# Mutating a helical minibinder against a DUF6174 domain

The binder covered a surface made mostly of loops on a DUF6174 domain-containing protein from Longimicrobium sp. A hydrophobic loop lay at its center, flanked by short helical segments carrying acidic side chains. All structures and outcomes described here come from computation, not from an assay.

Target sequence: MKILTPLLLALTLSGCARPFLLPRDEEGEVAAQRRRWESQNLDDYRFTFARTCFCVPLGAVVVEVRDDHVVSVKDAQTGSPVTGPEAQGIPTIDELFDAIDAAADEGTYLDVKYHSSLGYPTEAEIGTLANDAGVRYSVGSVQRVP

Starting binder, 67 residues: NSIFDKLEEFFEKLYIIIQDAKEIYLKMKENGLLSEEEAEIIRKILIALFEFYGYMYQEFQKKKANQ

Predicted complex (target, then binder):
Amino acid sequence: MKILTPLLLALTLSGCARPFLLPRDEEGEVAAQRRRWESQNLDDYRFTFARTCFCVPLGAVVVEVRDDHVVSVKDAQTGSPVTGPEAQGIPTIDELFDAIDAAADEGTYLDVKYHSSLGYPTEAEIGTLANDAGVRYSVGSVQRVP
Amino acid sequence: NSIFDKLEEFFEKLYIIIQDAKEIYLKMKENGLLSEEEAEIIRKILIALFEFYGYMYQEFQKKKANQ
């Protein structure tokens, strides 16, 4: 019993630096991917969007952005306009980056995947869905519009 | 001031009320003010309200588009 106590103290002193070498650098990654996205110079674009949360359901939609503003949201299955409160909070890609950056700055749970060449987020979980307070976004098919 | 305009305003207000109820639930749960049973009951009520709102608003939009 007495022999184990000194060994535990020695192990704690020698191991103190190792956890800090593994953390994911969320702030550095979001900044790098944002620069990649911005280098595309897309002010006018269309993308598919889905959102999962403890909230009013939103089906998959096609979002059109002009001059960095959402100008159209349409149901991806029917093509019918989606308007009203559930369409509120549908972001531009820039606004999605802002939300990810804010979560990284605050230390909120964050799990983001990025498009390998264009840099935009393809999947973003902010907060935890297990707490009913999180949201997951899916983004795809980003296309320049004329 | 058509009836559709008044219904749109009603749905906007209802959405805000449902979102406020959600926020209160989340705060009470985070602060330990709900038993496990109470939280599950409120959670199920909120899920029902989310789905009811989504359905009713979608039906309203269909009728508005067909006017």
């Amino acid at each position: 019993m007495k022999i184990l106590t000194p060994l535990l103290l020695a192990l704690t002193l020698s191991g103190c630096a190792r956890p800090f070498l593994l953390p994911r650098d969320e702030e550095g990654e979001v900044a790098a991917q944002r620069r990649r996205w911005e280098s595309q110079n897309l002010d006018d674009y269309r993308f598919t969007f889905a959102r999962t949360c403890f909230c009013v359901p939103l089906g998959a939609v096609v979002v059109e952005v002009r001059d960095d503003h959402v100008v159209s949201v349409k149901d991806a299955q029917t093509g019918s306009p989606v308007t009203g409160p559930e369409a509120q909070g549908i972001p531009t890609i820039d606004e999605l980056f802002d939300a990810i950056d804010a979560a990284a700055d605050e230390g909120t749970y964050l799990d983001v995947k990025y498009h390998s060449s264009l840099g935009y987020p393809t999947e973003a979980e902010i907060g935890t869905l297990a707490n009913d307070a999180g949201v997951r976004y899916s983004v795809g098919s980003v296309q320049r519009v004329p | 001031n058509s009836i559709f305009d008044k219904l749109e305003e009603f749905f906007e207000k209802l959405y805000i009320i449902i979102q406020d109820a959600k926020e209160i639930y989340l705060k009470m749960k985070e602060n330990g003010l709900l038993s496990e049973e109470e939280a599950e009951i409120i959670r199920k009520i909120l899920i029902a309200l989310f789905e009811f709102y989504g359905y009713m608003y979608q039906e309203f939009q269909k009728k508005k588009a067909n006017q």

Binder Y25, R43, L46, I47 and F50 surrounded target F54, while binder K22 hydrogen-bonded to its backbone. Binder Y15, F50 and Y53 lay against target V56, and binder K29 and R43 formed salt bridges with target D132. Every mutation was in the binder, and each candidate was built on and compared with the current lead, the best design up to that point.

## R43→K, I47→M and K62→H

With R43→K, I47→M and K62→H, predicted affinity was higher, and all three were carried forward. On the binder's second helix, K43 preserved the salt bridge to target D132, and the flexible M47 reached target C53 as well as F54. Position 62, previously without a stable contact, now touched target T78 and hydrogen-bonded to S80. The broader coverage may explain the gain, though no single mutation could be credited.

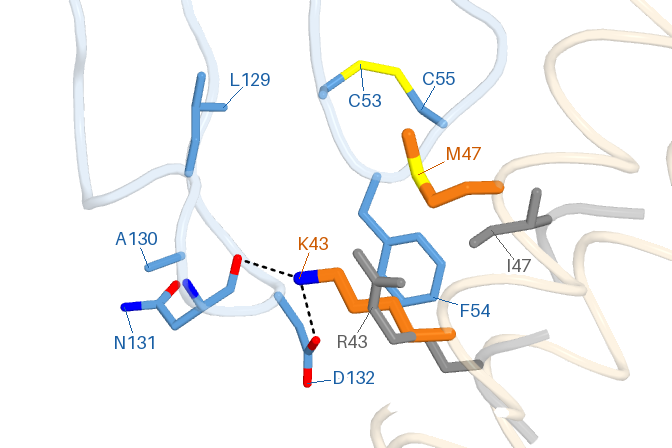
R43→K and I47→M near target C53, F54 and D132, with old side chains in gray, new ones in orange and target residues in blue. Here and below, any dashes link polar atoms that lie close in one sampled model; the text counts only contacts that most of the models share.

## L26→V, K29→Y and F50→Y

Computed binding went down with L26→V, K29→Y and F50→Y. Binder V26 and Y50 kept their predecessors' partners, but Y29 exchanged a salt bridge with target D132 for contact with N131. Binder K43 also lost its bridge to D132, so weaker charge pairing was a plausible cause.

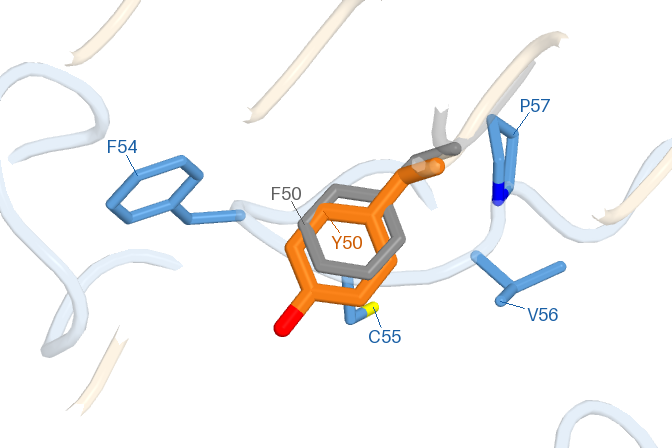
F50→Y beside target F54, C55 and V56.

## K22→R and Y57→L

The pair K22→R and Y57→L was computed to be unfavorable. On the binder's first helix, R22 retained both the packing and the backbone hydrogen bond with target F54. Binder L57 only grazed target P85 and E86, whereas tyrosine had rested against G84, P85 and E86. This thinner contact may have contributed.

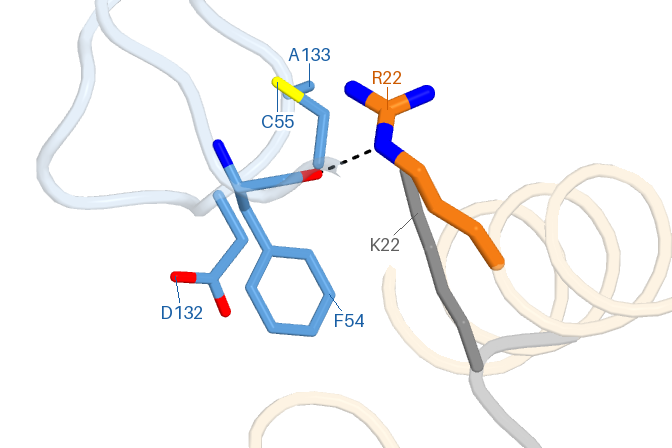
K22→R near target F54 and D132.

## Y15→L and F50→Q

Combining Y15→L with F50→Q gave much lower predicted affinity. Binder L15 no longer reached target V56. Binder Q50 gained a hydrogen bond to the backbone of target C55 but lost contact with F54. The new bond apparently could not make up for removing two aromatic rings from the hydrophobic loop.

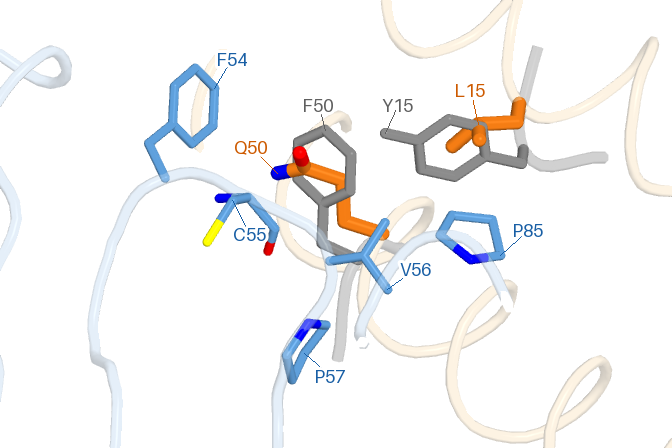
F50→Q and Y15→L around target F54, V56 and P85.

## Y15→S and Y25→R

Y15→S with Y25→R lowered computed binding. The small binder S15 touched target P85 but not V56, and binder R25 gave up packing against target F54 for a salt bridge with D132. Extra charge pairing seemed a poor exchange for hydrophobic contact.

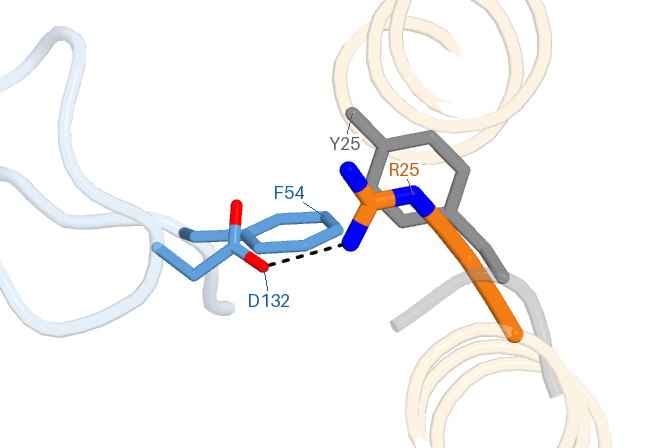
Y25→R near target F54 and D132.

## F50→E

F50→E alone was computed to be strongly unfavorable, and the complex could not be modelled with confidence. The binder's phenylalanine had spanned target F54, C55 and V56. Glutamate would replace that ring with a charge that is costly to bury against nonpolar side chains.

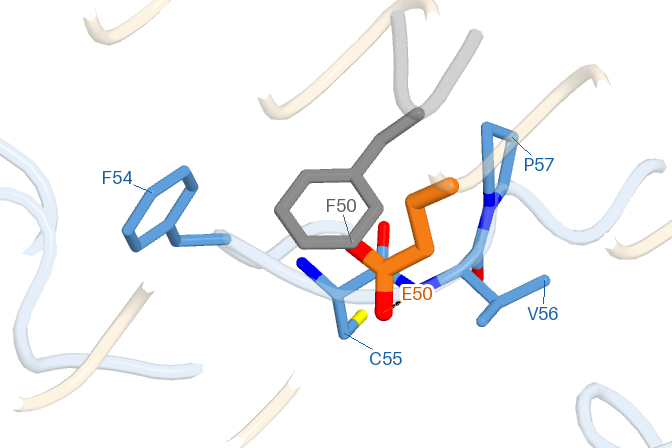
F50→E beside target F54, C55 and V56.

## Y15→E and M47→F

After Y15→E and M47→F, predicted affinity was far lower. Binder E15 still touched target V56 and P85, and binder F47 still touched target C53 and F54. Elsewhere, binder E51 lost contact with target P57, and binder Q61 lost its hydrogen bond to target T83. These changes did not clearly explain so large a drop, although a carboxylate beside target V56 may have been costly.

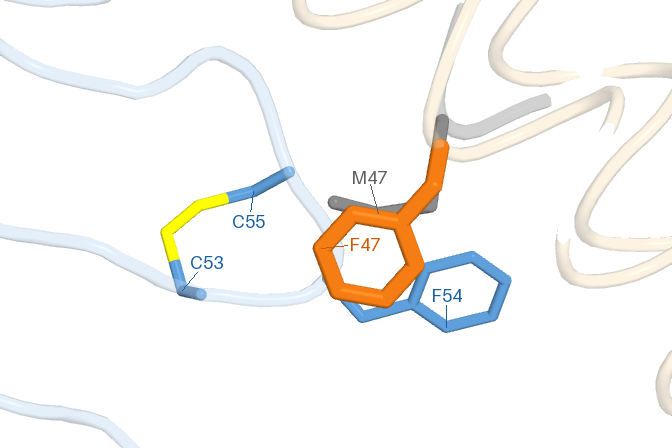
M47→F next to target C53, F54 and C55.

## K22→H and Q58→H

K22→H and Q58→H sent computed binding sharply down and left the binder's placement uncertain. In the current lead, K22 had bonded to the backbone of target F54, and Q58 had touched target V82. Histidine may have been too short to replace the lysine, but the two effects could not be separated.

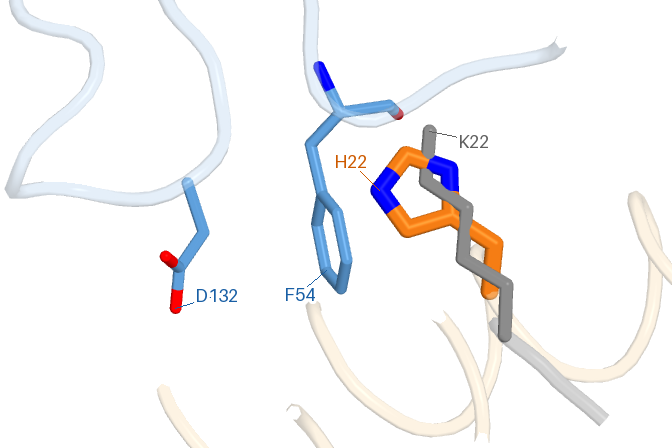
K22→H near target F54 and D132.

## K43→P, F50→V and Y57→F

For K43→P, F50→V and Y57→F, predicted affinity was much lower, with no reliable model of the complex. Proline removed the charge that paired with target D132 and could have distorted the binder's second helix. Valine offered less surface to the target's hydrophobic loop, and phenylalanine removed a hydroxyl near target E86. Any of these could have contributed.

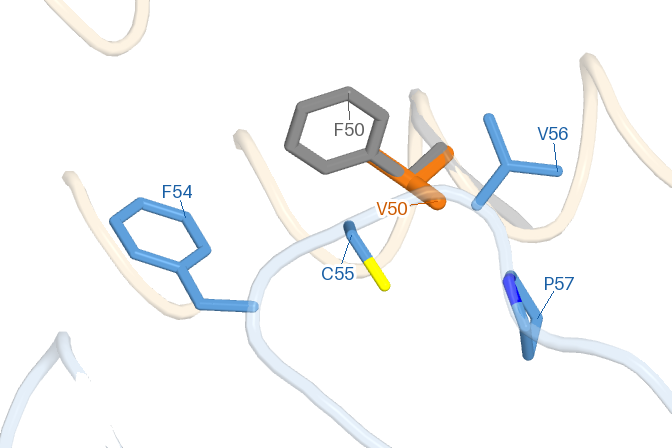
F50→V, laid onto the earlier design's pose, beside target F54, C55 and V56.

## K43→W

The single mutation K43→W was computed to be unfavorable. Tryptophan still lay against target F54 but could not form the salt bridge with D132. This suggested that binder position 43 benefited more from a positive charge than from bulk.

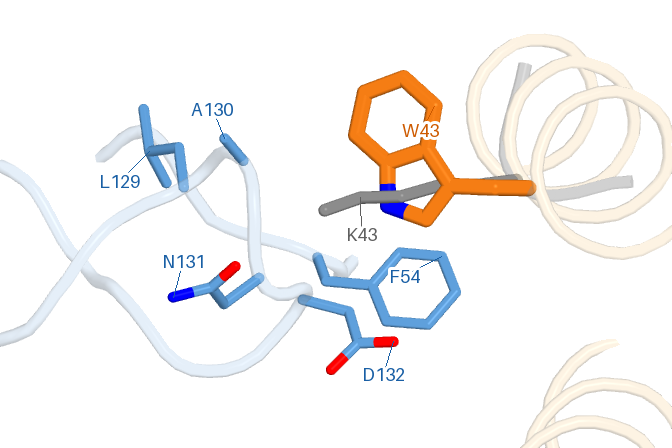
K43→W near target F54 and D132.

## Y15→F, K22→F and Y57→F

With Y15→F, K22→F and Y57→F, computed binding fell steeply, and no trustworthy arrangement of the two chains emerged. The binder lost two hydroxyls near target P85 and the amine that had bonded to the backbone of target F54. Added hydrophobicity apparently could not replace these polar groups, though their separate roles remained unresolved.

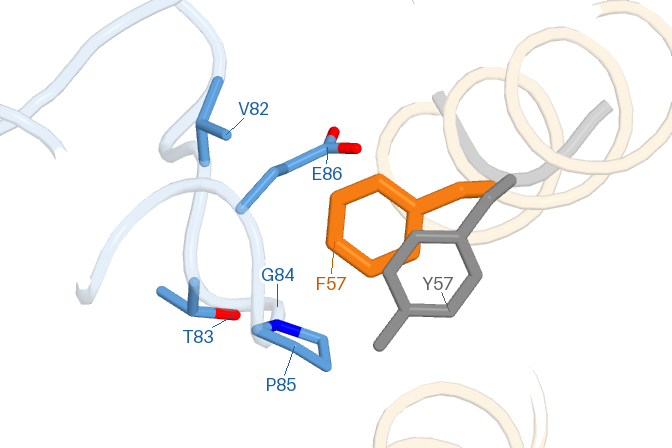
Y57→F near target G84, P85 and E86.

## Y57→H

Y57→H raised predicted affinity, and this candidate became the current lead. The binder's tyrosine had rested on target G84, P85 and E86 without a hydrogen bond. Histidine touched E86 and hydrogen-bonded to it, so a compact polar ring appeared to suit this acidic edge better.

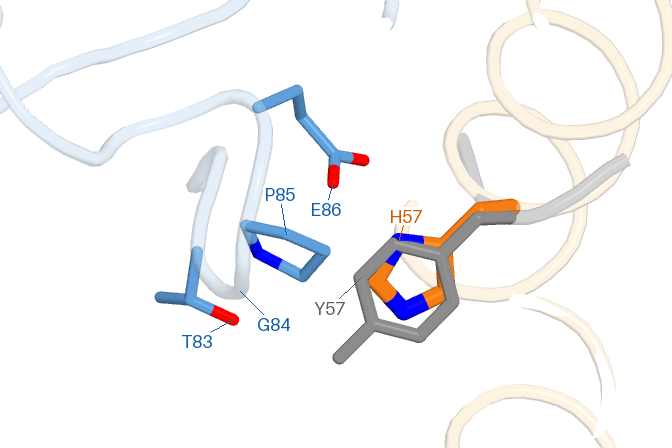
Y57→H near target G84, P85 and E86.

## E59→A

E59→A left predicted affinity essentially unchanged and was not kept. Neither side chain at this position on the binder's second helix made lasting contact with the target.

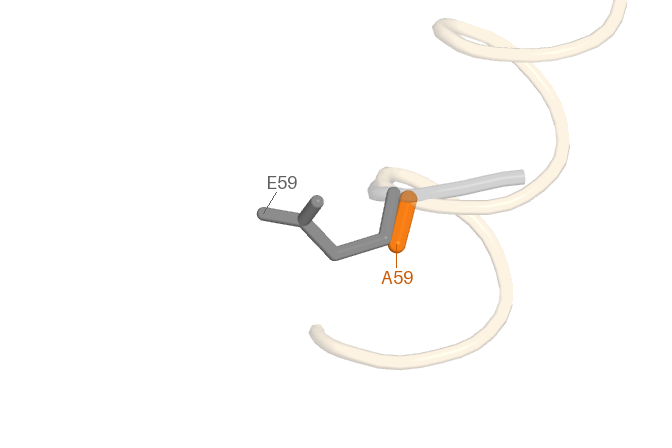
E59→A, with no target residue close enough to be drawn.

## K43→F

Computed binding went down with K43→F. Binder F43 touched target F54 and D132 but lacked lysine's salt bridge to D132 and its hydrogen bond to the A130 backbone. A new hydrogen bond from binder Y25 to target D132 did not appear to compensate. As with tryptophan, loss of the charge was the likely cause.

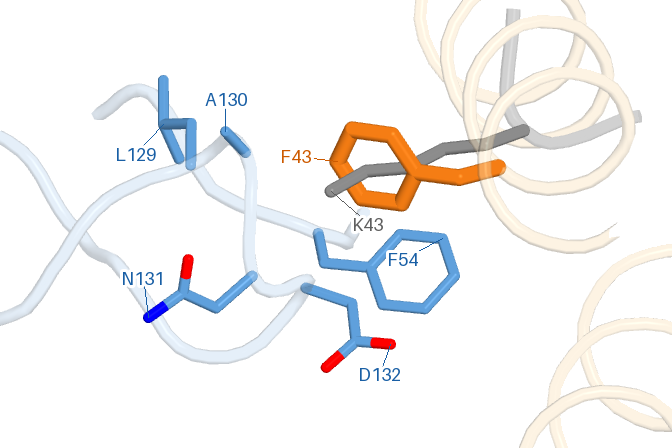
K43→F near target F54, A130 and D132.

## K22→D and H62→S

Together, K22→D and H62→S were computed to be highly unfavorable. Binder D22 still touched target F54, but a carboxylate cannot donate a hydrogen bond as lysine had. Binder S62 lost histidine's contacts with target T78 and S80. Two separate parts of the interface thus lost hydrogen bonds, which may explain the size of the drop.

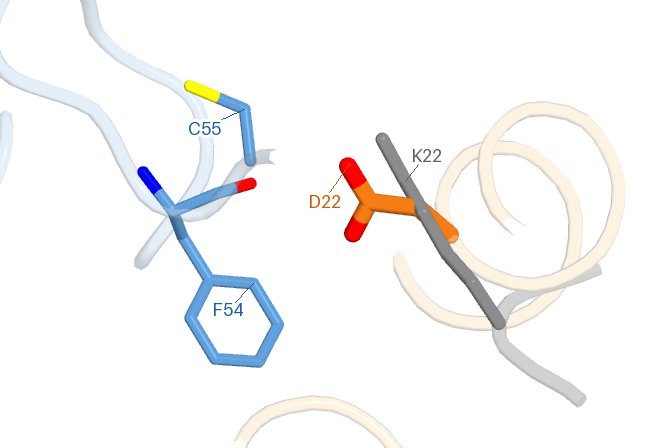
K22→D beside target F54 and C55.

## G54→A and Q58→R

For G54→A with Q58→R, predicted affinity was higher, and both mutations entered the current lead. Binder G54 had only brushed target V56, whereas alanine, which also favors helix formation, rested against target P57. Binder R58 kept glutamine's contact with target V82 and added a salt bridge with D75 and a hydrogen bond to the G59 backbone. Either mutation, or both, could have supplied the gain.

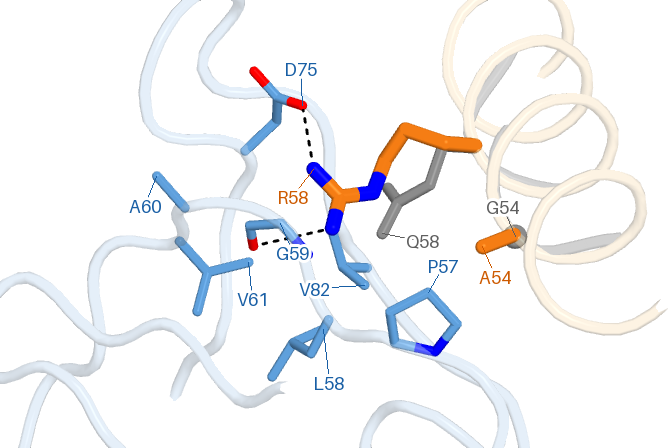
Q58→R and G54→A near target P57, G59, D75 and V82.

## I24→K and H57→Y

I24→K with H57→Y brought computed binding down. Binder position 24 stayed clear of the target. The restored tyrosine only skimmed target T83, G84 and P85 and lacked histidine's hydrogen bond to E86, although binder R58 gained a salt bridge there. The result agreed with the earlier preference for histidine, but an effect of K24 could not be excluded.

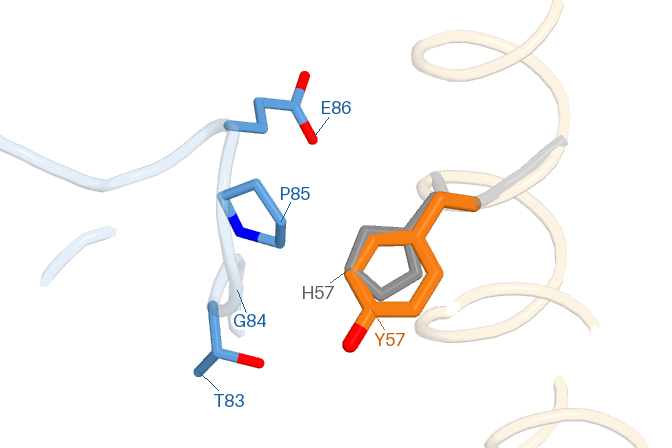
H57→Y near target T83, G84, P85 and E86.

## Y55→L

Y55→L was computed to be roughly neutral, and the current lead was retained. Binder position 55 had no persistent target contact with either side chain.

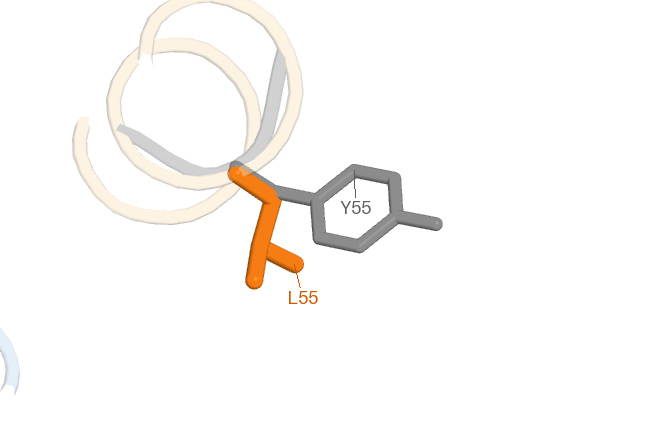
Y55→L, with no target residue near enough to be shown.

## The final design

The best design carried R43→K, I47→M, G54→A, Y57→H, Q58→R and K62→H. Its predicted affinity was much higher than that of the starting binder, and its interface was modelled with confidence.

Final binder: NSIFDKLEEFFEKLYIIIQDAKEIYLKMKENGLLSEEEAEIIKKILMALFEFYAYMHREFQHKKANQ

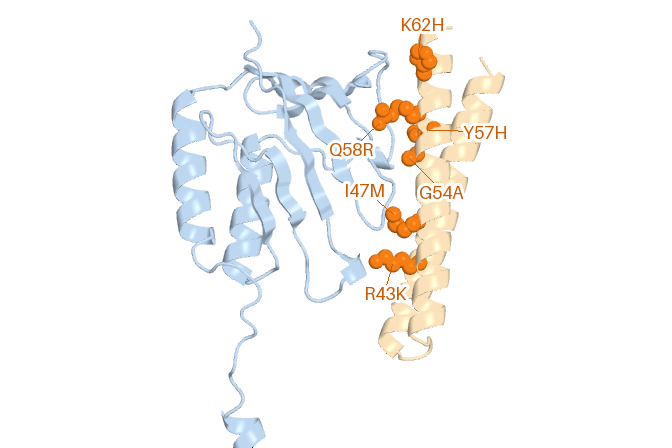
The whole final complex, with the target in pale blue, the binder in pale orange and side chains that differ from the start as orange spheres.

## What the predictions favored

The predictions favored nonpolar coverage of the target loop from C53 to P57. Binder F50 sat at its center, with Y25, L46 and M47 around target F54, Y15 and Y53 on target V56, and A54 on target P57.

Around this core, they favored hydrogen-bond donors and positive charges matched to particular partners. Binder K22 met the backbone of target F54, binder K29 and K43 met target D132, and binder H57 met target E86. Binder R58, Q61 and H62 extended the interface to target D75, T83 and S80, respectively.

The clearest changes to avoid, each tested alone, were an acidic residue at binder position 50 and an aromatic one at 43; at 57, histidine was preferred to tyrosine. Every candidate that replaced binder Y15 or K22 also had lower predicted affinity, though always alongside other mutations. The substitutions tried at binder positions 55 and 59, away from the target, made little difference.